Biochemist: A helix-borne tyrosine is the landmark of this site on the 3'-5' exonuclease domain of ribonuclease D from Musicola paradisiaca. The target sequence is: YQLITTDDGLSEVCSQARRMPQVALDTEFVRTRTYYPQLGLIQLFDGERLSLIDPLSITVWQPFCDLLLDPAVTKYLHAGSEDLEVFLNAFGLLPTPFVDTQILVAFLGKPLSYGFAALVADYMQVTLDKSESRTDWLARPLSEKQCQYAAADVYYLLPMAIRLVEETT

The binder is a nanobody, starting as: EVQLVESGGGVVQPGGSLRLSCAASGSTEVIVRMYWYRQAAGIERELIATIRLFGNTEYVDSVKGRFTISRDNSENTMYLQMNSLRAEDTGLYYCAAKGKTLDSESDYWGQGTLVTVSS

Computed backbone of the complex, before any changes:
């Protein structure tokens, strides 16, 4: 993975991702005593480049907003209702086009309680480490464990989503 | 660590067809790209076809319209369908792949499979 902490870095990552037909997205956020979730990290895998985008260091978001709205790029998330809330709160927009892999799994007749880790174990034969899922995503610097946990979410999501789409067609 | 094994090579008449397979095994890595190369005698190894994770493909002009690369992500297997074979298609055909981990990328190569187009 690569940690993206500059506006120029974000612009480059988004430009490359827009050349791809599909990307995997995920977010890490903190719900505090505030009404809205606070965005702590954005993970992006475009099939060749895996990026961890630090929103605390980014000031120019237009390249990312352009990616989210690009009709040529499908955005995959898993169980993405909270991620969509985060995007609405942070950017005032939703990813379009967007596919939720939890919904694809339901169409294939998998159990409704089938979590992301169970899917990854089934499709990729990898046991995910969940130990970092509830850490402080606003703390800086991010630990290596936090970065590896966050990177794994999109790293496994993208090939799994491809297999799920192949099975539905 | 990824191992690539090619199969399907052989002897065929001009105008004939062959289907090559490349099986990837031992992998916990995402295979982000797969390639077919060929090497004729006395010539450097030539990239002829590429397939990416999403199934999008690229070909060199000399094989375009005759060769079709495809990929089965569920079995980690790539294929090369070769139609309208010509004498100049004779050579050793190599499978290659680019594997990606969370931290790194690695290139992998098969041992090659021989294709002979004889008159």
């Amino acid at each position: 993975y690569q940690l993206i902490t500059t506006d120029d870095g974000l612009s480059e990552v988004c430009s490359q991702a827009r050349r791809m037909p599909q990307v995997a997205l995920d977010t890490e956020f903190v719900r505090t005593r505030t009404y809205y979730p606070q965005l702590g990290l954005i993970q992006l895998f475009d099939g060749e480049r895996l990026s961890l985008i630090d929103p605390l260091s980014i000031t120019v978001w237009q390249p990312f907003c352009d990616l989210l709205l690009d009709p040529a790029v499908t955005k995959y998330l898993h169980a993405g209702s909270e991620d969509l809330e985060v995007f609405l709160n942070a950017f005032g927009l939703l990813p379009t086009p967007f596919v939720d892999t939890q919904i694809l799994v339901a169409f294939l007749g998998k159990p409704l309680s089938y979590g992301f880790a169970a899917l990854v174990a089934d499709y990729m034969q990898v046991t995910l480490d969940k130990s970092e899922s509830r850490t402080d995503w606003l703390a800086r610097p991010l630990s290596e464990k936090q970065c590896q946990y966050a990177a794994a979410d999109v790293y496994y999501l993208l090939p799994m989503a491809i297999r799920l789409v192949e099975e539905t067609t | 660590e990824v191992q690539l094994v090619e199969s399907g090579g052989g002897v065929v008449q001009p105008g004939g067809s062959l289907r090559l397979s490349c099986a990837a095994s031992g992998s916990t890595e995402v295979i982000v790209r797969m390639y077919w190369y060929r090497q004729a005698a006395g010539i450097e190894r030539e990239l002829i076809a590429t397939i990416r994770l999403f199934g999008n493909t690229e070909y060199v002009d000399s094989v375009k319209g005759r060769f079709t690369i495809s990929r089965d992500n569920s079995e980690n297997t790539m294929y090369l369908q070769m139609n309208s074979l010509r004498a100049e298609d004779t050579g050793l055909y190599y499978c290659a792949a680019k594997g990606k981990t969370l931290d790194s990328e690695s290139d992998y190569w098969g041992q090659g499979t021989l294709v002979t187009v004889s008159s």

Structural biologist: All the structures and binding effects here are computed, with no laboratory measurement behind them. Numbering runs sequentially along each chain and follows no antibody scheme. Each variant is compared with the best design so far, the incumbent.

Biochemist: What does V30W do in the binder's CDR1?

Structural biologist: The starting design has no reliable placement on the target, so V30 has no assignable partners. The mutation is predicted to be tolerated, without benefit, and the start remains the incumbent. The pose is still uncertain with tryptophan.

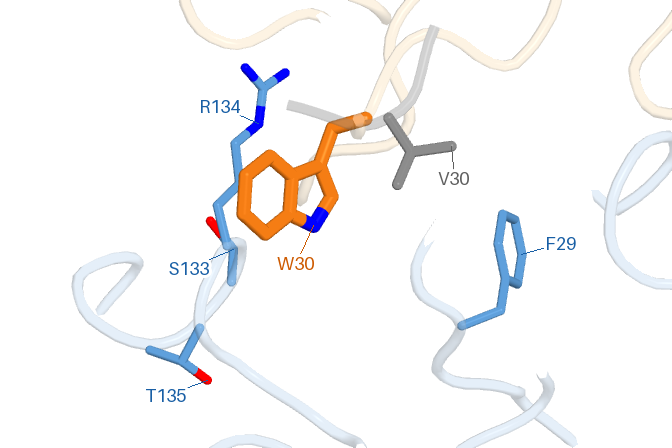
V30W near target F29, S133, R134 and T135, with the old binder laid onto the new pose, the old side chain gray, the new one orange and target residues blue. Each close-up shows one of several predicted models, with close polar atoms joined by dashes; only those that persist from model to model count as bonds in the text.

Biochemist: And F54T, in CDR2?

Structural biologist: F54 likewise has no dependable contacts. The modelled interface improves greatly, and this variant becomes the incumbent. In a now well-defined pose, T54 rests against target P21 and Q22, and its backbone hydrogen-bonds to Q22. Perhaps the phenyl ring obstructs that close approach.

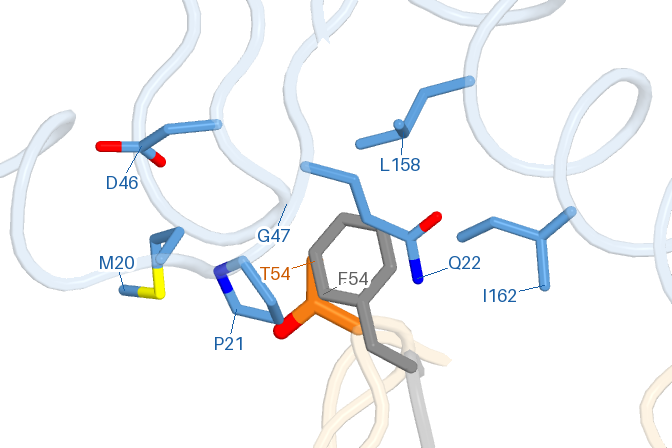
F54T among target M20, P21, Q22, D46 and G47.

Biochemist: What about R33Y in CDR1?

Structural biologist: R33 lies against target E48 and forms a salt bridge with it. Tyrosine is far inferior by the score, and the binder can no longer be placed reliably. A large, rigid ring may fit poorly beside that carboxylate.

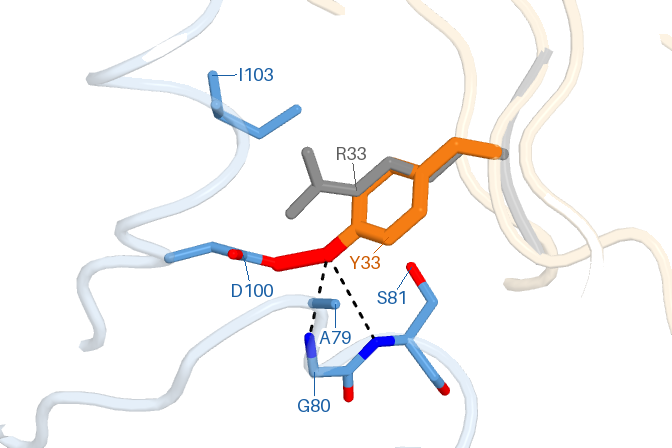
R33Y, with the old binder laid onto the new pose, near target A79, G80, S81, D100 and I103.

Biochemist: How does E105S fare in CDR3?

Structural biologist: E105 only grazes target E48. The mutation is predicted to be severely damaging. Serine has no lasting partner, and contacts shift elsewhere: binder V30, S74 and K100 gain contacts with target Y156, R163 and Y155, respectively, while binder V32, L53 and T54 lose packing against G47, L158 and Q22. This suggests that E105 influences how the whole binder sits.

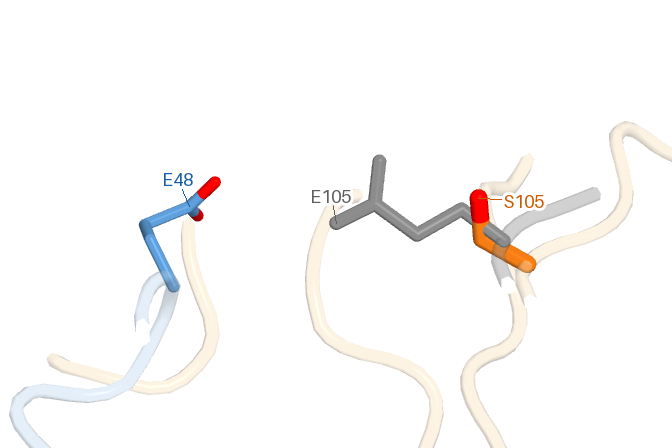
E105S beside target E48.

Biochemist: K98R keeps the charge in CDR3. What happens?

Structural biologist: K98 has no persistent contact with the target. With arginine, the modelled interface deteriorates sharply. R98 finds no partner either, but binder R33 loses packing against target E48, L53 loses target L158 and P159, and R52 comes near the like charge of target R19. The effect is probably indirect, through loop shape.

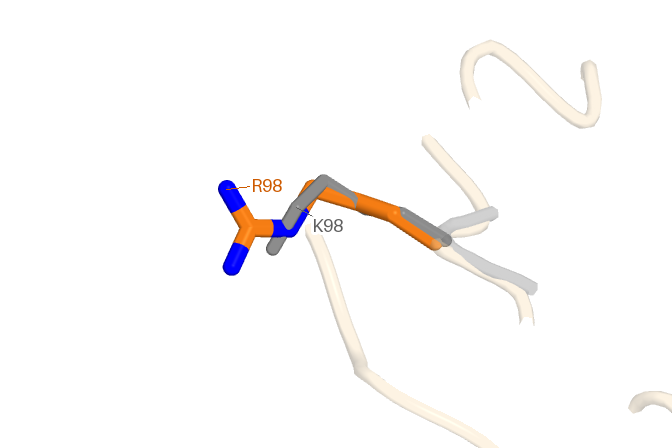
K98R, with no target residue close enough to be drawn.

Biochemist: What about L53Y in CDR2?

Structural biologist: L53 nestles against target L158, P159 and I162, a hydrophobic patch on a helix. The variant is far inferior by the score and has no trustworthy pose. The patch seems to suit a compact aliphatic group better than a longer ring tipped with a hydroxyl.

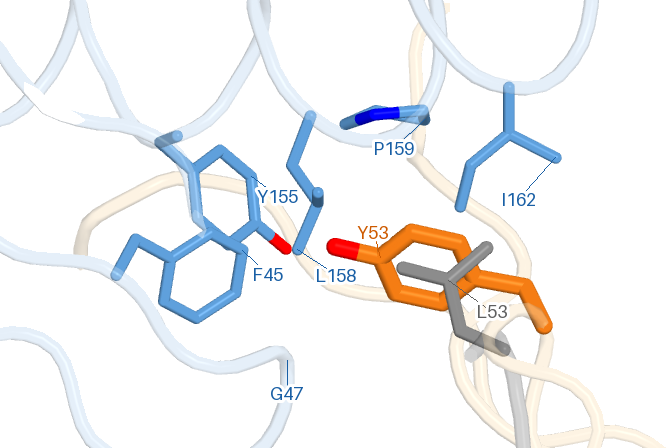
L53Y with target F45, G47, Y155, L158, P159 and I162.

Biochemist: And its neighbour, with R52K?

Structural biologist: R52 leans on target E48 and makes a salt bridge to it. Lysine is predicted to be strongly damaging. It still touches E48 but loses the bridge, although binder K100 gains a hydrogen bond to the E48 backbone. Positive charge alone appears insufficient, so arginine's reach and forked tip may matter.

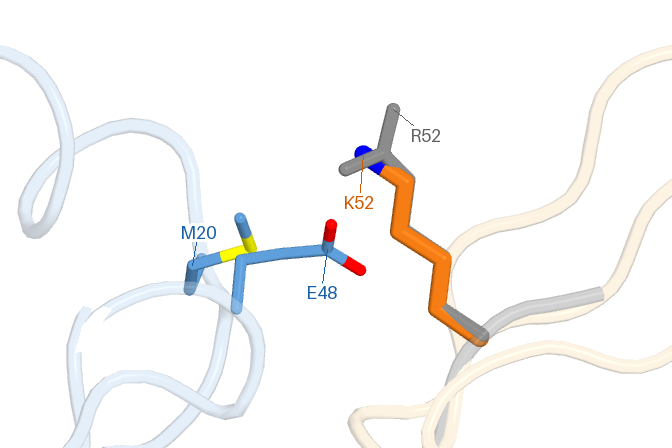
R52K with target M20 and E48.

Biochemist: What does R52Y do there?

Structural biologist: It replaces the same arginine paired with target E48. The modelled interface deteriorates greatly, leaving the pose unresolved. Like lysine, tyrosine presumably cannot reproduce the way a guanidinium group meets the carboxylate.

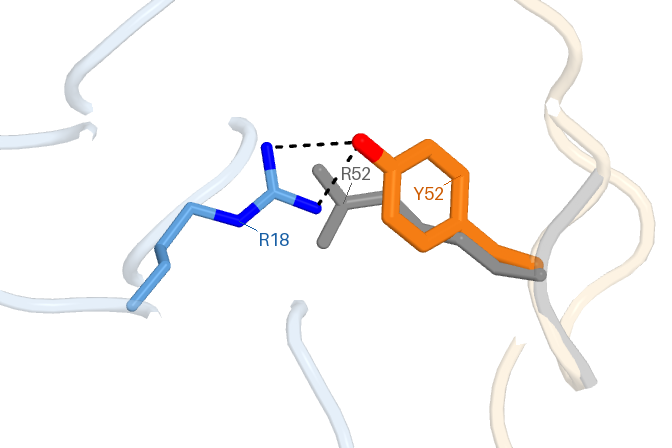
R52Y near target R18, with the old binder laid onto the new pose.

Biochemist: Back in CDR1, how about E29L?

Structural biologist: E29 just brushes target Y155. The variant is about level by the score, so it is not carried forward. Leucine touches Y155 just as lightly. Binder K100 and L102 gain packing against target Y155 and Q148, while binder N73 loses a backbone hydrogen bond to target E166. Position 29 looks peripheral.

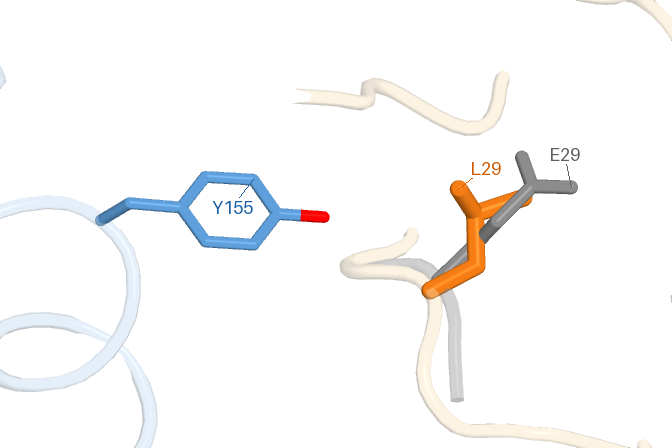
E29L beside target Y155.

Biochemist: What happens with R33L?

Structural biologist: This removes the arginine's packing and salt bridge with target E48. It is predicted to be highly damaging, and no convincing pose remains. Leucine offers a carboxylate no hydrogen bond, and taken with tyrosine, it suggests that hydrophobic bulk is unwelcome here.

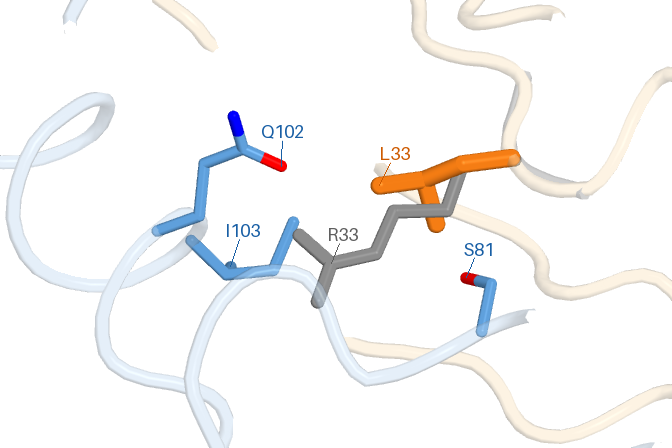
R33L near target S81, Q102 and I103, with the old binder laid onto the new pose.

Biochemist: And D103T in CDR3?

Structural biologist: D103 makes glancing contact with target Y1 and Q148. Threonine is slightly superior by the score, making F54T+D103T the incumbent. T103 only skims Q148, so the contacts do not explain the small gain.

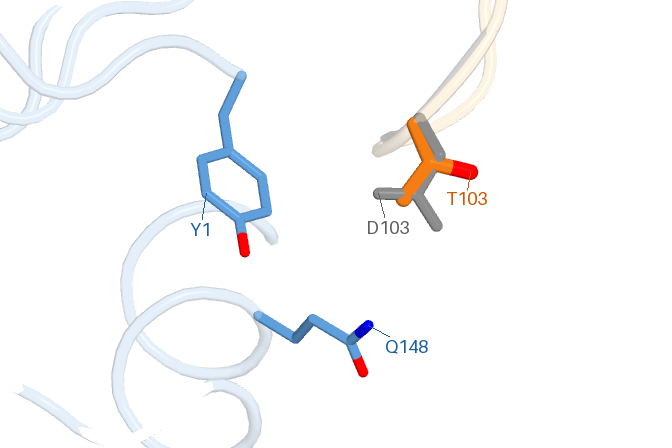
D103T with target Y1 and Q148.

Biochemist: How does E105H do on that background?

Structural biologist: E105 is still at the fringe of target E48. The modelled interface deteriorates. Histidine keeps that faint contact, and the backbone of binder S74 gains a hydrogen bond to target E166, neither of which accounts for the decline. As with serine, the lost glutamate may matter within the binder itself.

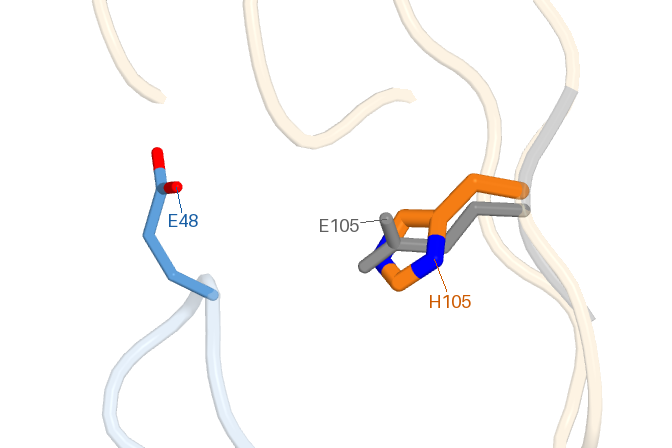
E105H next to target E48.

Biochemist: What about T54Q in CDR2?

Structural biologist: T54 sits against target P21 and Q22, with its backbone bonded to Q22. Glutamine is predicted to be slightly advantageous and joins D103T in the incumbent. It keeps those contacts and adds hydrogen bonds to the backbone of target Q22 and D46, though binder N73 loses packing against target I162. A flexible amide can plausibly reach backbone groups that threonine is too short for and phenylalanine cannot bond with.

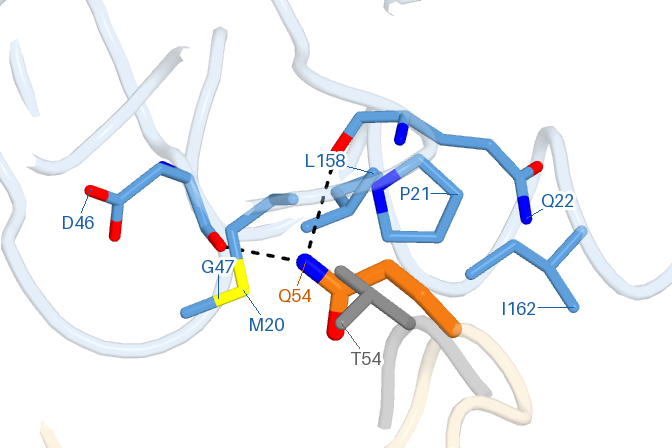
T54Q among target M20, P21, Q22, D46 and G47.

Biochemist: What does K100F do in CDR3?

Structural biologist: K100 lies along target F45, and its backbone hydrogen-bonds to target Y155. Phenylalanine is far inferior by the score. It retains both contacts and adds packing against target L50 and Y155, so the contacts alone give no reason for the drop. Losing a positive charge near target E48, or accommodating a rigid ring, may outweigh the added packing.

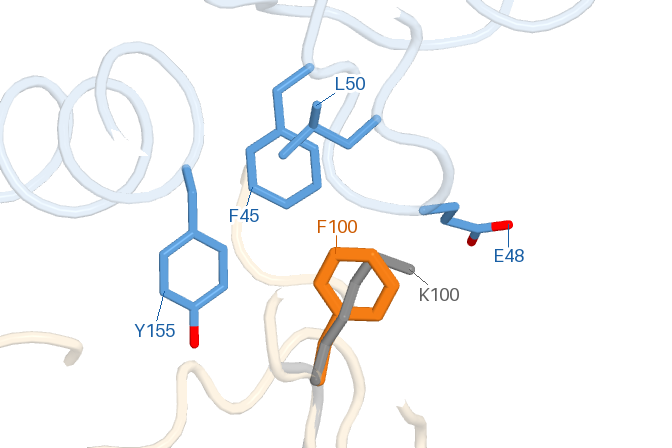
K100F with target F45, E48, L50 and Y155.

Biochemist: And R33H in CDR1?

Structural biologist: R33 still has its salt bridge to target E48. Histidine is predicted to be damaging. It hydrogen-bonds to E48 in place of the bridge, and the binder keeps a defined pose. Its polarity may explain why the setback is smaller than with tyrosine or leucine, while its ring may remain an awkward fit.

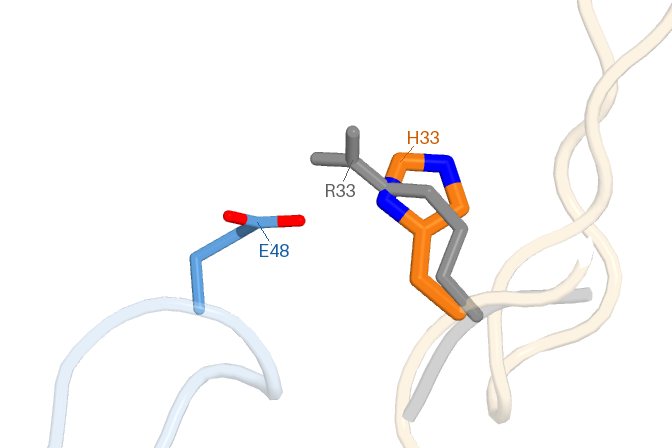
R33H beside target E48.

Biochemist: How does K100L compare with the incumbent?

Structural biologist: The lysine again contacts target F45 and, through its backbone, Y155. The modelled interface deteriorates slightly. Leucine preserves both interactions. Binder N73 and S74 gain contacts with target I162 and E166, while Q54 loses packing against target Q22. An aliphatic group may imitate lysine's stem better than a ring does, though it too lacks the charge.

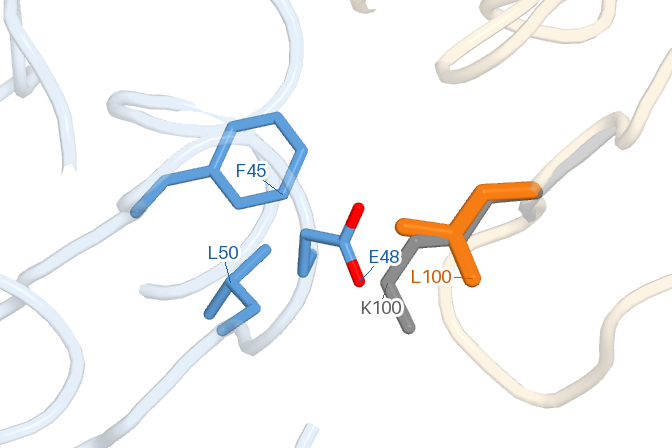
K100L with target F45, E48 and L50.

Biochemist: What about R33N?

Structural biologist: It gives up the arginine's packing and charge pairing with target E48. The mutation is predicted to be tolerated, about even with the incumbent, which stays. Asparagine scarcely reaches E48, binder K100 gains a hydrogen bond to the E48 backbone, and Q54 loses packing against target Q22. The salt bridge from position 33 thus seems dispensable when the replacement is small and polar.

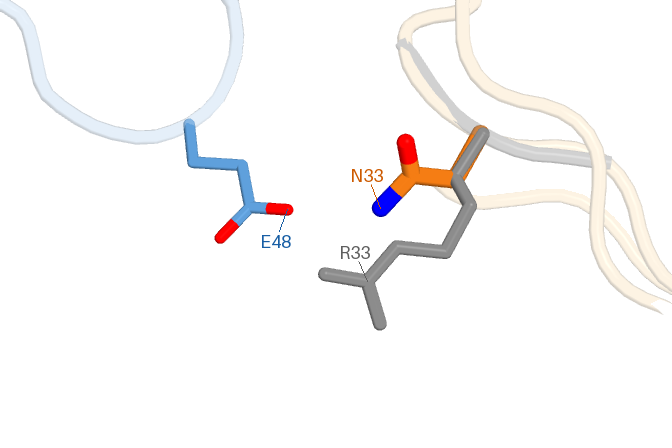
R33N next to target E48.

Biochemist: Which design ranks highest overall?

Structural biologist: It is F54Q+D103T, far superior to the start by the score and with a confidently predicted interface. The large step comes from replacing F54 with threonine, while D103T and the move to glutamine each add a little. Its sequence is: EVQLVESGGGVVQPGGSLRLSCAASGSTEVIVRMYWYRQAAGIERELIATIRLQGNTEYVDSVKGRFTISRDNSENTMYLQMNSLRAEDTGLYYCAAKGKTLTSESDYWGQGTLVTVSS

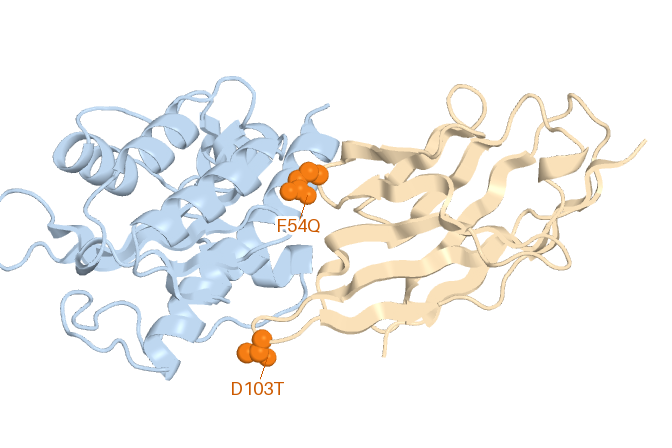
The whole final complex, with the target pale blue, the binder pale orange and the side chains of F54Q+D103T as orange spheres.

Biochemist: So what does this target want from a binder?

Structural biologist: The predictions favor a CDR2 that matches three kinds of surface. Arginine at 52 pairs with target E48 and rests on M20. Leucine at 53 covers the hydrophobic patch of target L158, P159 and I162. A polar residue at 54, preferably glutamine, fits against target P21 and Q22 and bonds to the backbone of Q22 and D46.

In CDR1, they favor arginine or the small, polar asparagine at 33, facing target E48. In CDR3, they prefer lysine at 100 against target F45, and marginally threonine at 103. The landmark tyrosine, target Y155, is held by backbone hydrogen bonds from binder V30 and K100 and by packing from V30 and L102. L102 also meets target Y1, A151 and A152, though no variant tests it.

The modelled interface suffers from aromatic rings at binder positions 33, 52, 53, 54 and 100, from leucine at 33, and even from the conservative R52K. The predictions also favor keeping K98 and E105, despite how little they touch the target.